# Reading a nanobody interface with an antiterminator Q protein

Target, an antiterminator Q family protein from Gammaproteobacteria, possibly a single domain: MSTVDTDLQLERWGRWVRTSSGIPKCNGIMGRIADMAGGVVGEEPMQDDEAMLIDRLVGMVGNRKSQMHKRALIGWYIHEYETLRALGKAMGVSKDKAGQLKNEAVAWIDGALSGQAAMSA

Starting binder, a 120-residue nanobody (VHH): QVQLVESGGGLVQAGGSLRLSCAASGSISSYYEMGWYRQAPGKQREVVATSNNRGRIYYADSVKGRFTISRDNDKNTVDLQMNNLKPEDTADYYCRALDIDRGFEYYIYWGQGTQVTVSS

Modelled complex:
């Protein structure tokens, strides 16, 4: 599983948590691709079992990486800060540091999901 | 300690109506989002309708136009009015509350469920 695929699964997880917040209507490239294909990338409903696995892994990031990594994931995917600058401001770090924390946390989750899939096979 | 208690389920003929209520131990306005979910036998739990504390409402496509979610501040409940019920609506219905903490935490609370059976 790539980190792009893991980012999409984390977006699905965030929507599983906060359903009425919804995915913002997207006027960017991803929104246009989804409209042309008759859907939105990452829109299929996440299954409870999938979401609980992701939720457990997000919890583990706090211990396996740091609490700041976990905060970056929760801030980005659940609180829906629209930019890394907004996330950084909320976390008390620079936008570059917020991005680094988020990307490192996503990479850790990606590795864990790849290991889980291998064990299930 | 958050407690959610569902009521209003039962057996109803197709085309009939039911009103579900979810009573919360704390003020319903304090939760980021409250909603109704359902799980039919052998199927996965799915969202039915949600209402957040900023006035945004969501309905699953399968219930739009038939179900209405509302907040009753006097009773401190989140209600689901279900009209024109179909056998496909047969499921256990669950109330869910979501609290999103400014400290980068979130908490999901579930009720115990109430059974709705729609006979043909």
């Amino acid at each position: 599983m790539s980190t792009v695929d893991t980012d999409l699964q984390l977006e699905r997880w965030g929507r599983w948590v906060r359903t009425s917040s919804g995915i913002p209507k997207c006027n960017g490239i991803m929104g246009r691709i989804a409209d042309m294909a008759g859907g939105v990338v990452g829109e299929e409903p996440m299954q409870d079992d999938e979401a609980m696995l992701i939720d457990r892994l997000v919890g583990m990031v706090g211990n396996r990486k740091s609490q700041m990594h976990k905060r970056a994931l929760i801030g980005w995917y659940i609180h829906e800060y629209e930019t890394l600058r907004a996330l950084g401001k909320a976390m008390g770090v620079s936008k570059d540091k917020a991005g680094q924390l988020k990307n490192e946390a996503v990479a850790w989750i990606d590795g864990a999901l790849s290991g889980q899939a291998a064990m299930s096979a | 300690q958050v407690q959610l208690v569902e009521s209003g389920g039962g057996l109803v003929q197709a085309g009939g109506s039911l009103r579900l209520s979810c009573a919360a131990s704390g003020s319903i306005s304090s939760y980021y989002e409250m909603g109704w979910y359902r799980q039919a036998p052998g199927k996965q739990r799915e969202v039915v309708a949600t209402s957040n504390n900023r006035g945004r409402i969501y309905y699953a496509d399968s219930v739009k136009g038939r179900f209405t979610i509302s907040r009753d501040n006097d009773k401190n409940t989140v209600d689901l009015q279900m009209n024109n019920l179909k056998p496909e609506d047969t499921a256990d219905y669950y109330c869910r509350a979501l609290d999103i903490d400014r400290g980068f935490e979130y908490y999901i609370y579930w009720g115990q469920g109430t059974q709705v059976t729609v006979s043909s």

In the starting model, the binder's CDR3 lay across a largely nonpolar helical surface that included target W13, W16, V17, I74, I78, A90 and M91. CDR1, CDR2 and part of the framework gathered around target R18 to S21. Residues are numbered sequentially along each chain, not by an antibody scheme.

All structures and binding outcomes here came from computer prediction, not from laboratory measurement. Each round was made from, and compared with, the best design so far, called the reference.

## The CDR3 loop and the CDR2 edge

Round 1 made the binder change F104L, which was predicted to be harmless, ranking about level with the reference. The phenylalanine had rested against target R71, G75, A90 and M91. Leucine kept R71 and M91 and reached target H79, but lost G75 and A90. An aromatic ring therefore seemed dispensable if another sizeable nonpolar group took its place. With no gain, the starting design remained the reference.

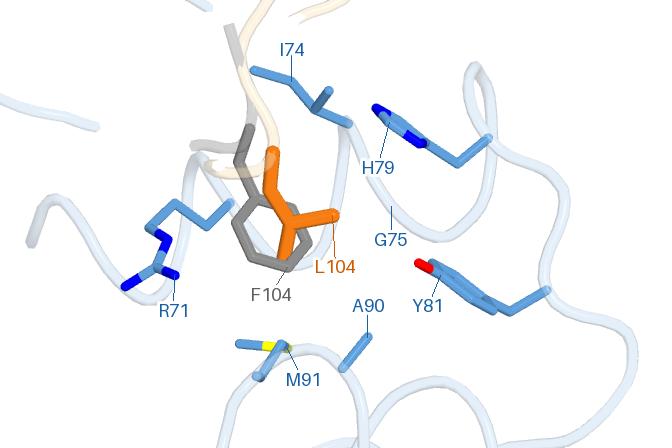
F104L, with the old side chain in gray, the new one in orange, and target residues including R71, H79 and M91 in blue. Dashes in these pictures mark polar contacts in a single prediction; a bond that most other predictions lack is treated as absent in the text.

Round 2 tried Y58D in CDR2, and predicted affinity fell sharply. The tyrosine had lain against target S20, whereas the aspartate variant could not be placed reliably on the target. A short, charged side chain offers little packing surface and is costly to remove from water, and either property may have mattered. Y58 stayed.

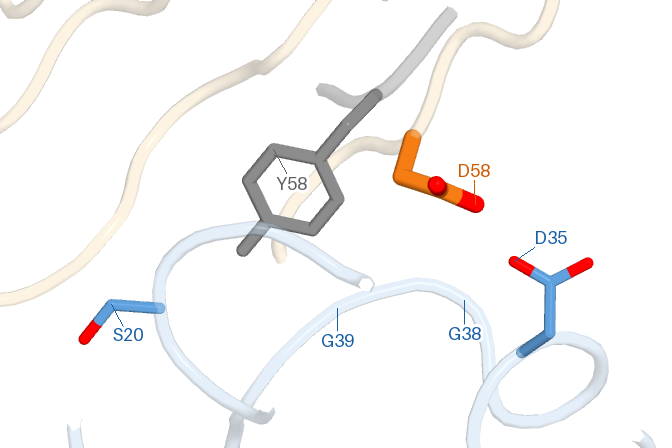
Y58D, shown with target S20, D35, G38 and G39.

In round 3, F104G underperformed in silico. Glycine left no side chain to cover target R71, G75, A90 and M91, and the modelled binding position became uncertain. Read alongside the tolerated leucine, this suggested that the patch needed nonpolar bulk, although glycine may also have loosened the loop. The change was dropped.

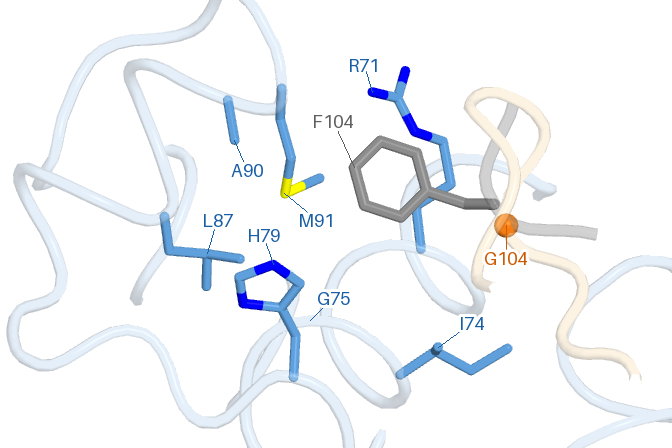
F104G, shown with target residues including R71, G75, A90 and M91.

Round 4 introduced R96Y in CDR3, which ranked far worse. The arginine had hydrogen-bonded to the backbone of target W16 and V17, and no dependable complex emerged with tyrosine. Arginine carries several hydrogen-bond donors on a flexible stalk, a good match for backbone carbonyls. A rigid ring with one hydroxyl probably could not reproduce that arrangement, and R96 was retained.

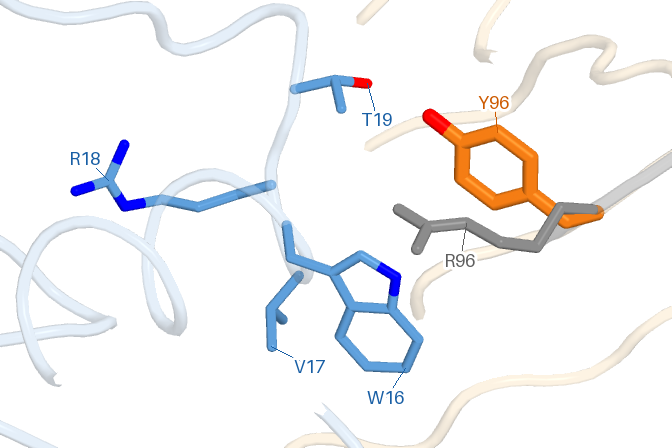
R96Y laid onto the reference pose, beside target W16, V17, R18 and T19.

The change in round 5, R56L, was predicted to be harmful. This CDR2 arginine had formed a hydrogen bond to the backbone of target S21, which a leucine side chain cannot do. The variant's placement was doubtful, so the missing bond was a plausible cause rather than a demonstrated one. The reference stood.

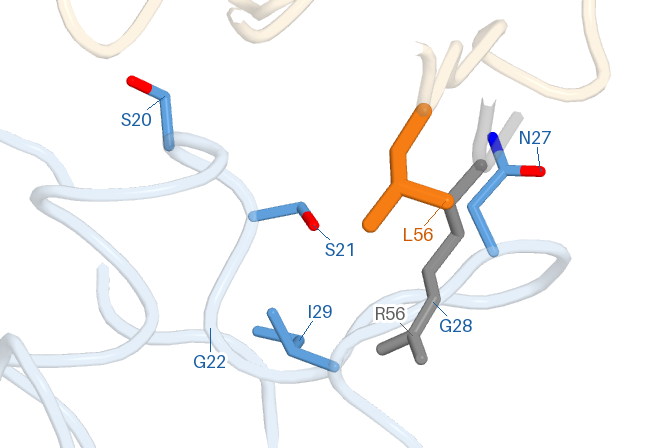
R56L, shown with target residues including S20, S21 and G22.

With L98F in round 6, predicted affinity dropped steeply. The binder's leucine had fitted against target V17 and R18, but the phenylalanine variant found no convincing way to bind. Both side chains are hydrophobic, so the likelier problem was size or shape: a broad, flat ring may not fit where a branched chain did. L98 was kept.

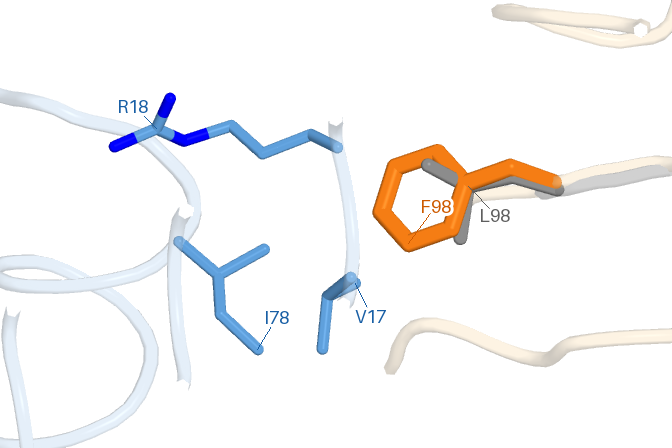
L98F laid onto the reference pose, beside target V17, R18 and I78.

## The loops around target V17 and I78

Round 7 combined N52H/Y106N/I108G and underperformed badly in silico. Binder N52 had only grazed target S21. Y106, however, had covered target W13, V17, I74 and I78 while hydrogen-bonding to target D55, and I108 had leaned on target W16 and V17. The variant had no trustworthy binding geometry. Stripping so much nonpolar surface from CDR3 was a likely cause, though the three effects could not be separated. None of the changes was kept.

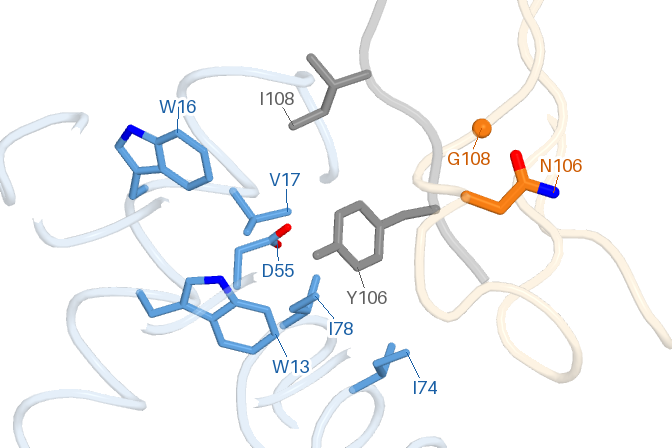
Y106N/I108G, shown with target W13, W16, V17, D55, I74 and I78.

Round 8 paired E33N/I100N, and the design ranked much worse. Binder E33 had touched target R18 and T19 and hydrogen-bonded to T19, while I100 had sat against target I78 and H79. The pair removed a negative charge near an arginine and put a polar amide beside a hydrophobic residue. Either could explain why the complex was no longer modelled with confidence, and both were discarded.

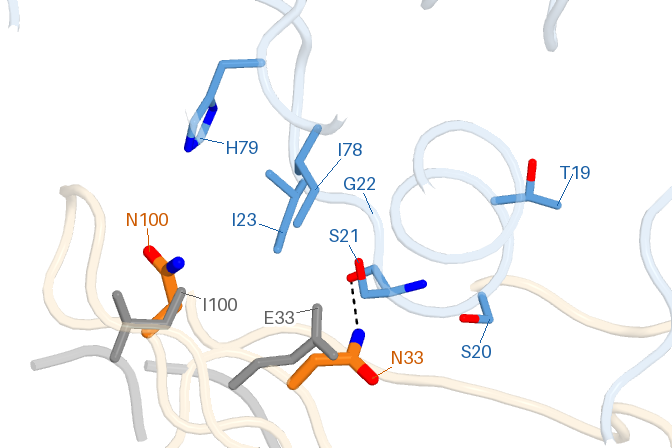
E33N/I100N, shown with target residues including T19, I78 and H79.

In round 9, I100S/I108V was predicted to be very harmful. The binder's isoleucines had contacted target I78 and H79 from position 100, and target W16 and V17 from position 108. Serine is small and polar, and valine is a carbon shorter than isoleucine, so both changes reduced the surface available for packing. The variant's position on the target was unresolved, and blame could not be divided. The reference was unchanged.

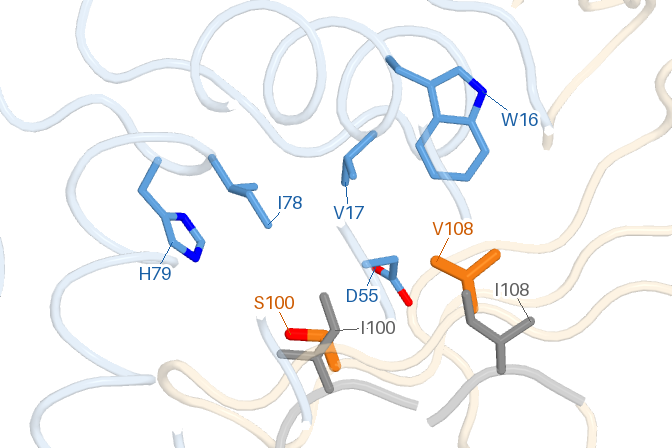
I100S/I108V, shown with target W16, V17, D55, I78 and H79.

Round 10 brought N52V/Y58F/L98Y, with a large fall in predicted affinity and no reliable docking arrangement. In the reference, binder N52 had brushed target S21, Y58 had met target S20, and L98 had met target V17 and R18. A ring at 98 echoed round 6, making crowding there a reasonable suspicion. The round could not show whether Y58 needed its hydroxyl, and all three changes were set aside.

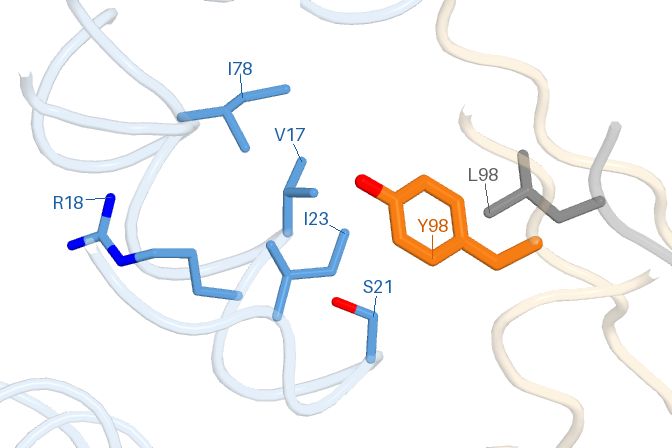
L98Y, shown with target residues including V17, R18 and I78.

Y32H/N52D/Y58T, in round 11, ranked worse. It altered the binder tyrosines that lay on target R18 and S20, respectively, and placed a charge at position 52, near target S21. Smaller side chains may have covered this stretch less well, but the modelled complex was too uncertain to say. The starting design remained the reference.

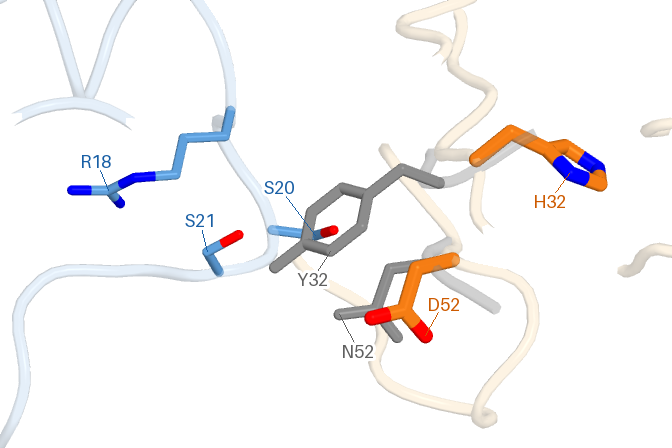
Y32H/N52D laid onto the reference pose, beside target R18, S20 and S21.

Round 12 tested E33H/S51H/R96M, which heavily underperformed in silico and yielded no credible complex. Binder S51 had made no lasting contact, but E33 had hydrogen-bonded to target T19, and R96 to the backbone of target W16 and V17. Methionine offers length without arginine's hydrogen-bond donors. The result agreed with round 4 without isolating position 96, and the set was rejected.

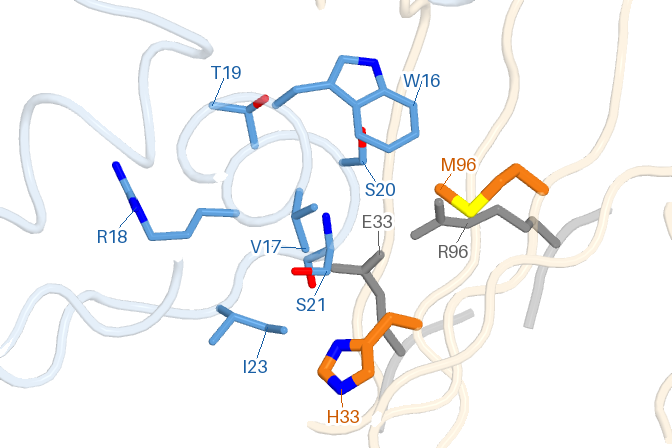
E33H/R96M, shown with target residues including W16, V17, R18 and T19.

## CDR1 and its neighbouring loops

Round 13 made the single change Y32Q, and predicted affinity rose. The tyrosine had rested on target R18, yet the glutamine made no persistent contact. Instead, the binder shifted. Its framework Y37 gained a hydrogen bond to the backbone of target T19, and both Y37 and R45 came against target I23. Meanwhile, binder E33 lost its packing and hydrogen bond with T19, and R45 lost its salt bridge to target D48. Removing the ring may have let the binder settle into a better overall fit. This design became the reference.

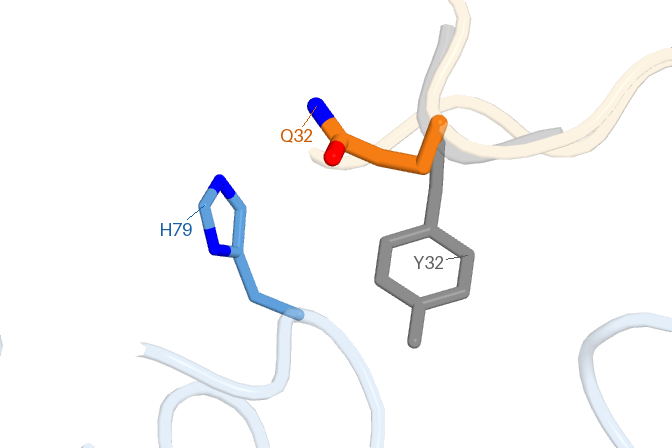
Y32Q near target H79, with the earlier binder laid onto the new pose.

In round 14, R54K/R96N/F104G ranked far below the new reference. Binder R54 had been hydrogen-bonding to the backbone of target H79 and E80. R96 had bonded to the backbone of target V17, R18 and S21, with further contacts to T19 and S21, and F104 had still covered the patch around target M91. Lysine and asparagine lack arginine's broad array of donors, and F104G had already been unfavorable alone. Several losses may have contributed to the variant's uncertain placement, and it was not carried forward.

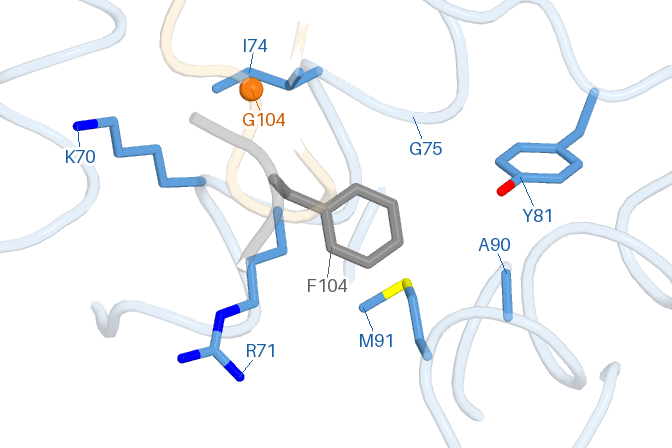
F104G laid onto the reference pose, beside target residues including R71, G75, A90 and M91.

Round 15 combined S30R/Q32I/G103N, which was predicted to be helpful. Binder position 30 had no stable contact before or after, and position 103 continued merely to skim target R71. The new I32 settled against target I78 and H79, while binder R45 lost its contact with target I23. Added nonpolar packing from I32 was the most visible explanation, although no variant tested it alone. All three changes entered the reference.

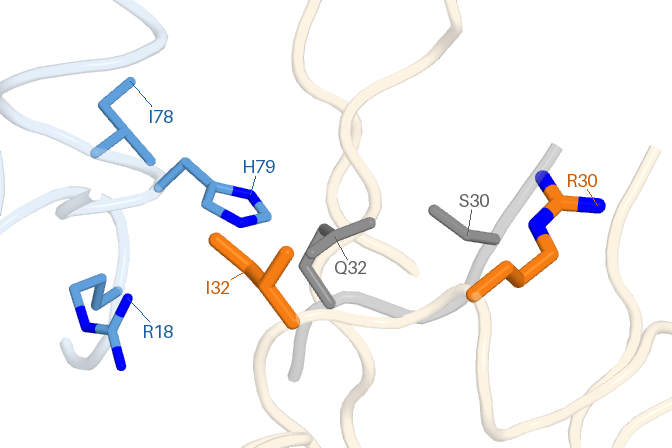
S30R/Q32I, shown with target R18, I78 and H79.

With E33N/I100L in round 16, predicted affinity fell a long way. Binder E33 had by then formed a salt bridge with target R18, which the neutral asparagine hardly reached. I100 had contacted target I74, I78 and H79, whereas leucine kept I74 and H79 but lost I78. The binder also moved. Losing the charge pair and altering the side chain's branching were both plausible causes, and neither change was adopted.

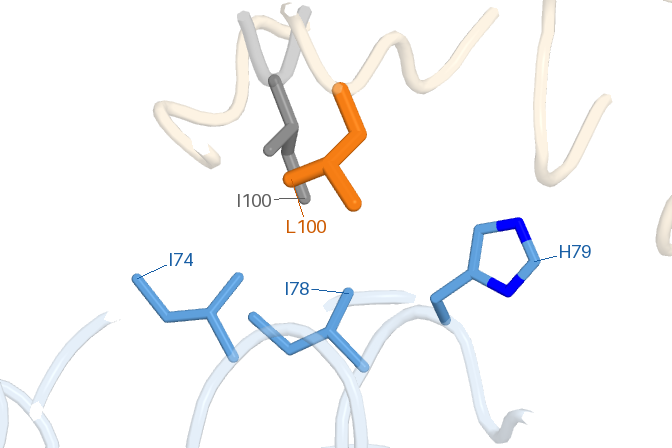
I100L, shown with target I74, I78 and H79.

Round 17 tried L98Y/N103Q and was predicted to be strongly harmful, leaving the binding mode undefined. Binder L98 had still been nestled against target V17 and R18, while N103 had only a glancing contact with target R71. Since every design with a ring at 98 had fared poorly, tyrosine was the stronger suspect, though a contribution from glutamine could not be excluded. The reference held.

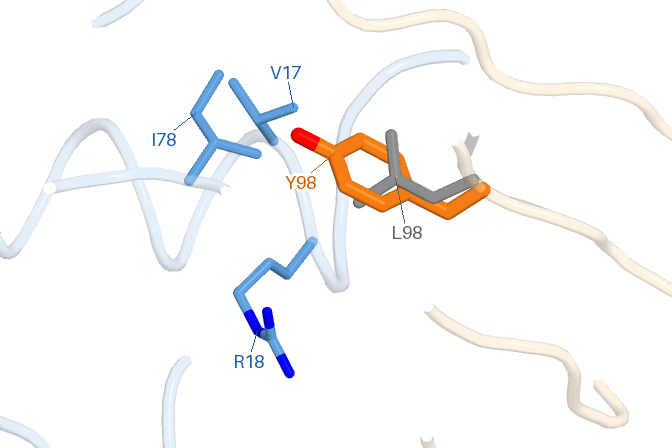
L98Y laid onto the reference pose, beside target V17, R18 and I78.

Round 18 introduced Y31F/I57T, which outperformed the reference in silico. Neither binder position touched the target consistently, before or after. The binder shifted, and its R96 gained packing against target S20. The changes may have acted indirectly through loop shape, but their contacts did not explain the improvement. Both were kept.

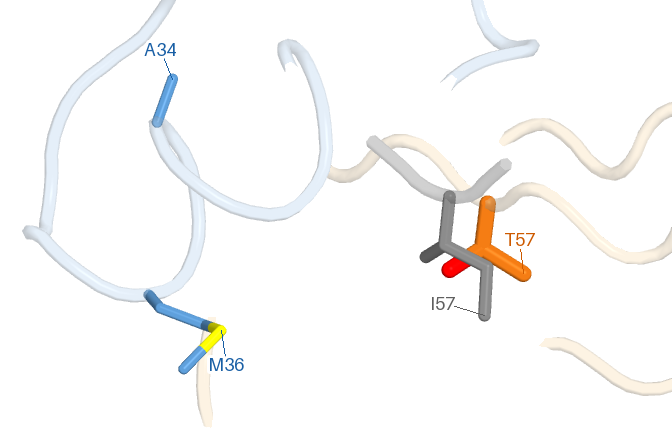
I57T, shown with target A34 and M36.

## The whole interface

The round 18 design was the best overall and ranked far better than the start, with a confidently modelled interface. It carried S30R/Y31F/Y32I/I57T/G103N relative to the starting binder.

Final binder: QVQLVESGGGLVQAGGSLRLSCAASGSISRFIEMGWYRQAPGKQREVVATSNNRGRTYYADSVKGRFTISRDNDKNTVDLQMNNLKPEDTADYYCRALDIDRNFEYYIYWGQGTQVTVSS

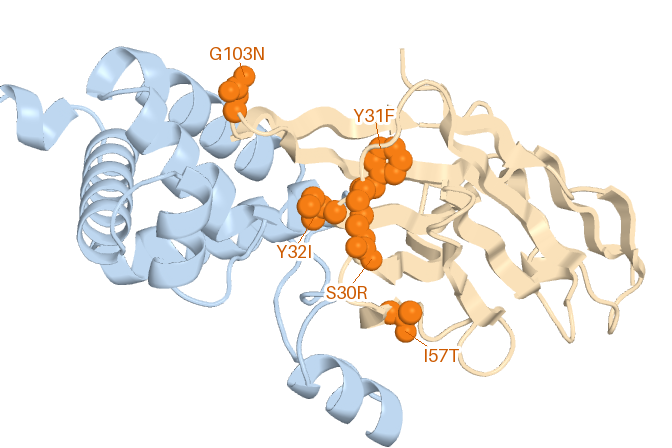
The final complex, with the target in pale blue, the binder in pale orange, and side chains that differ from the start as orange spheres.

## What this target wants from a binder

The predictions favored a nonpolar CDR3 core fitted to the target's helices. In the final model, binder L98 lay on target V17 and R18, I100 on target I74, I78 and H79, and F104 on target R71, I74, G75, A90 and M91. Binder Y106 packed against target V17 and I78 and hydrogen-bonded to target D55. Single changes supported leucine over phenylalanine at 98, and either phenylalanine or leucine at 104. The case for I100, Y106 and I108 rested on combined changes.

Around that core, the predictions favored matched polar partners. Binder R96 hydrogen-bonded to the backbone of target V17 and R18, and Y37 to that of target T19. Binder E33, R54 and E105 formed salt bridges with target R18, E82 and K70, respectively, and the backbone of N103 bonded to target R71. At the edges, binder Y58 ended up against target I23 and C26, and I32 against target H79. Position 32 did better without its original tyrosine, with glutamine or, in combination, isoleucine.

The predictions argued against rings at binder position 98, glycine at 104, aspartate at 58, leucine at 56 and replacing R96. With less certainty, they also disfavored removing the charge at 33 or placing small or polar side chains at 100, 106 and 108.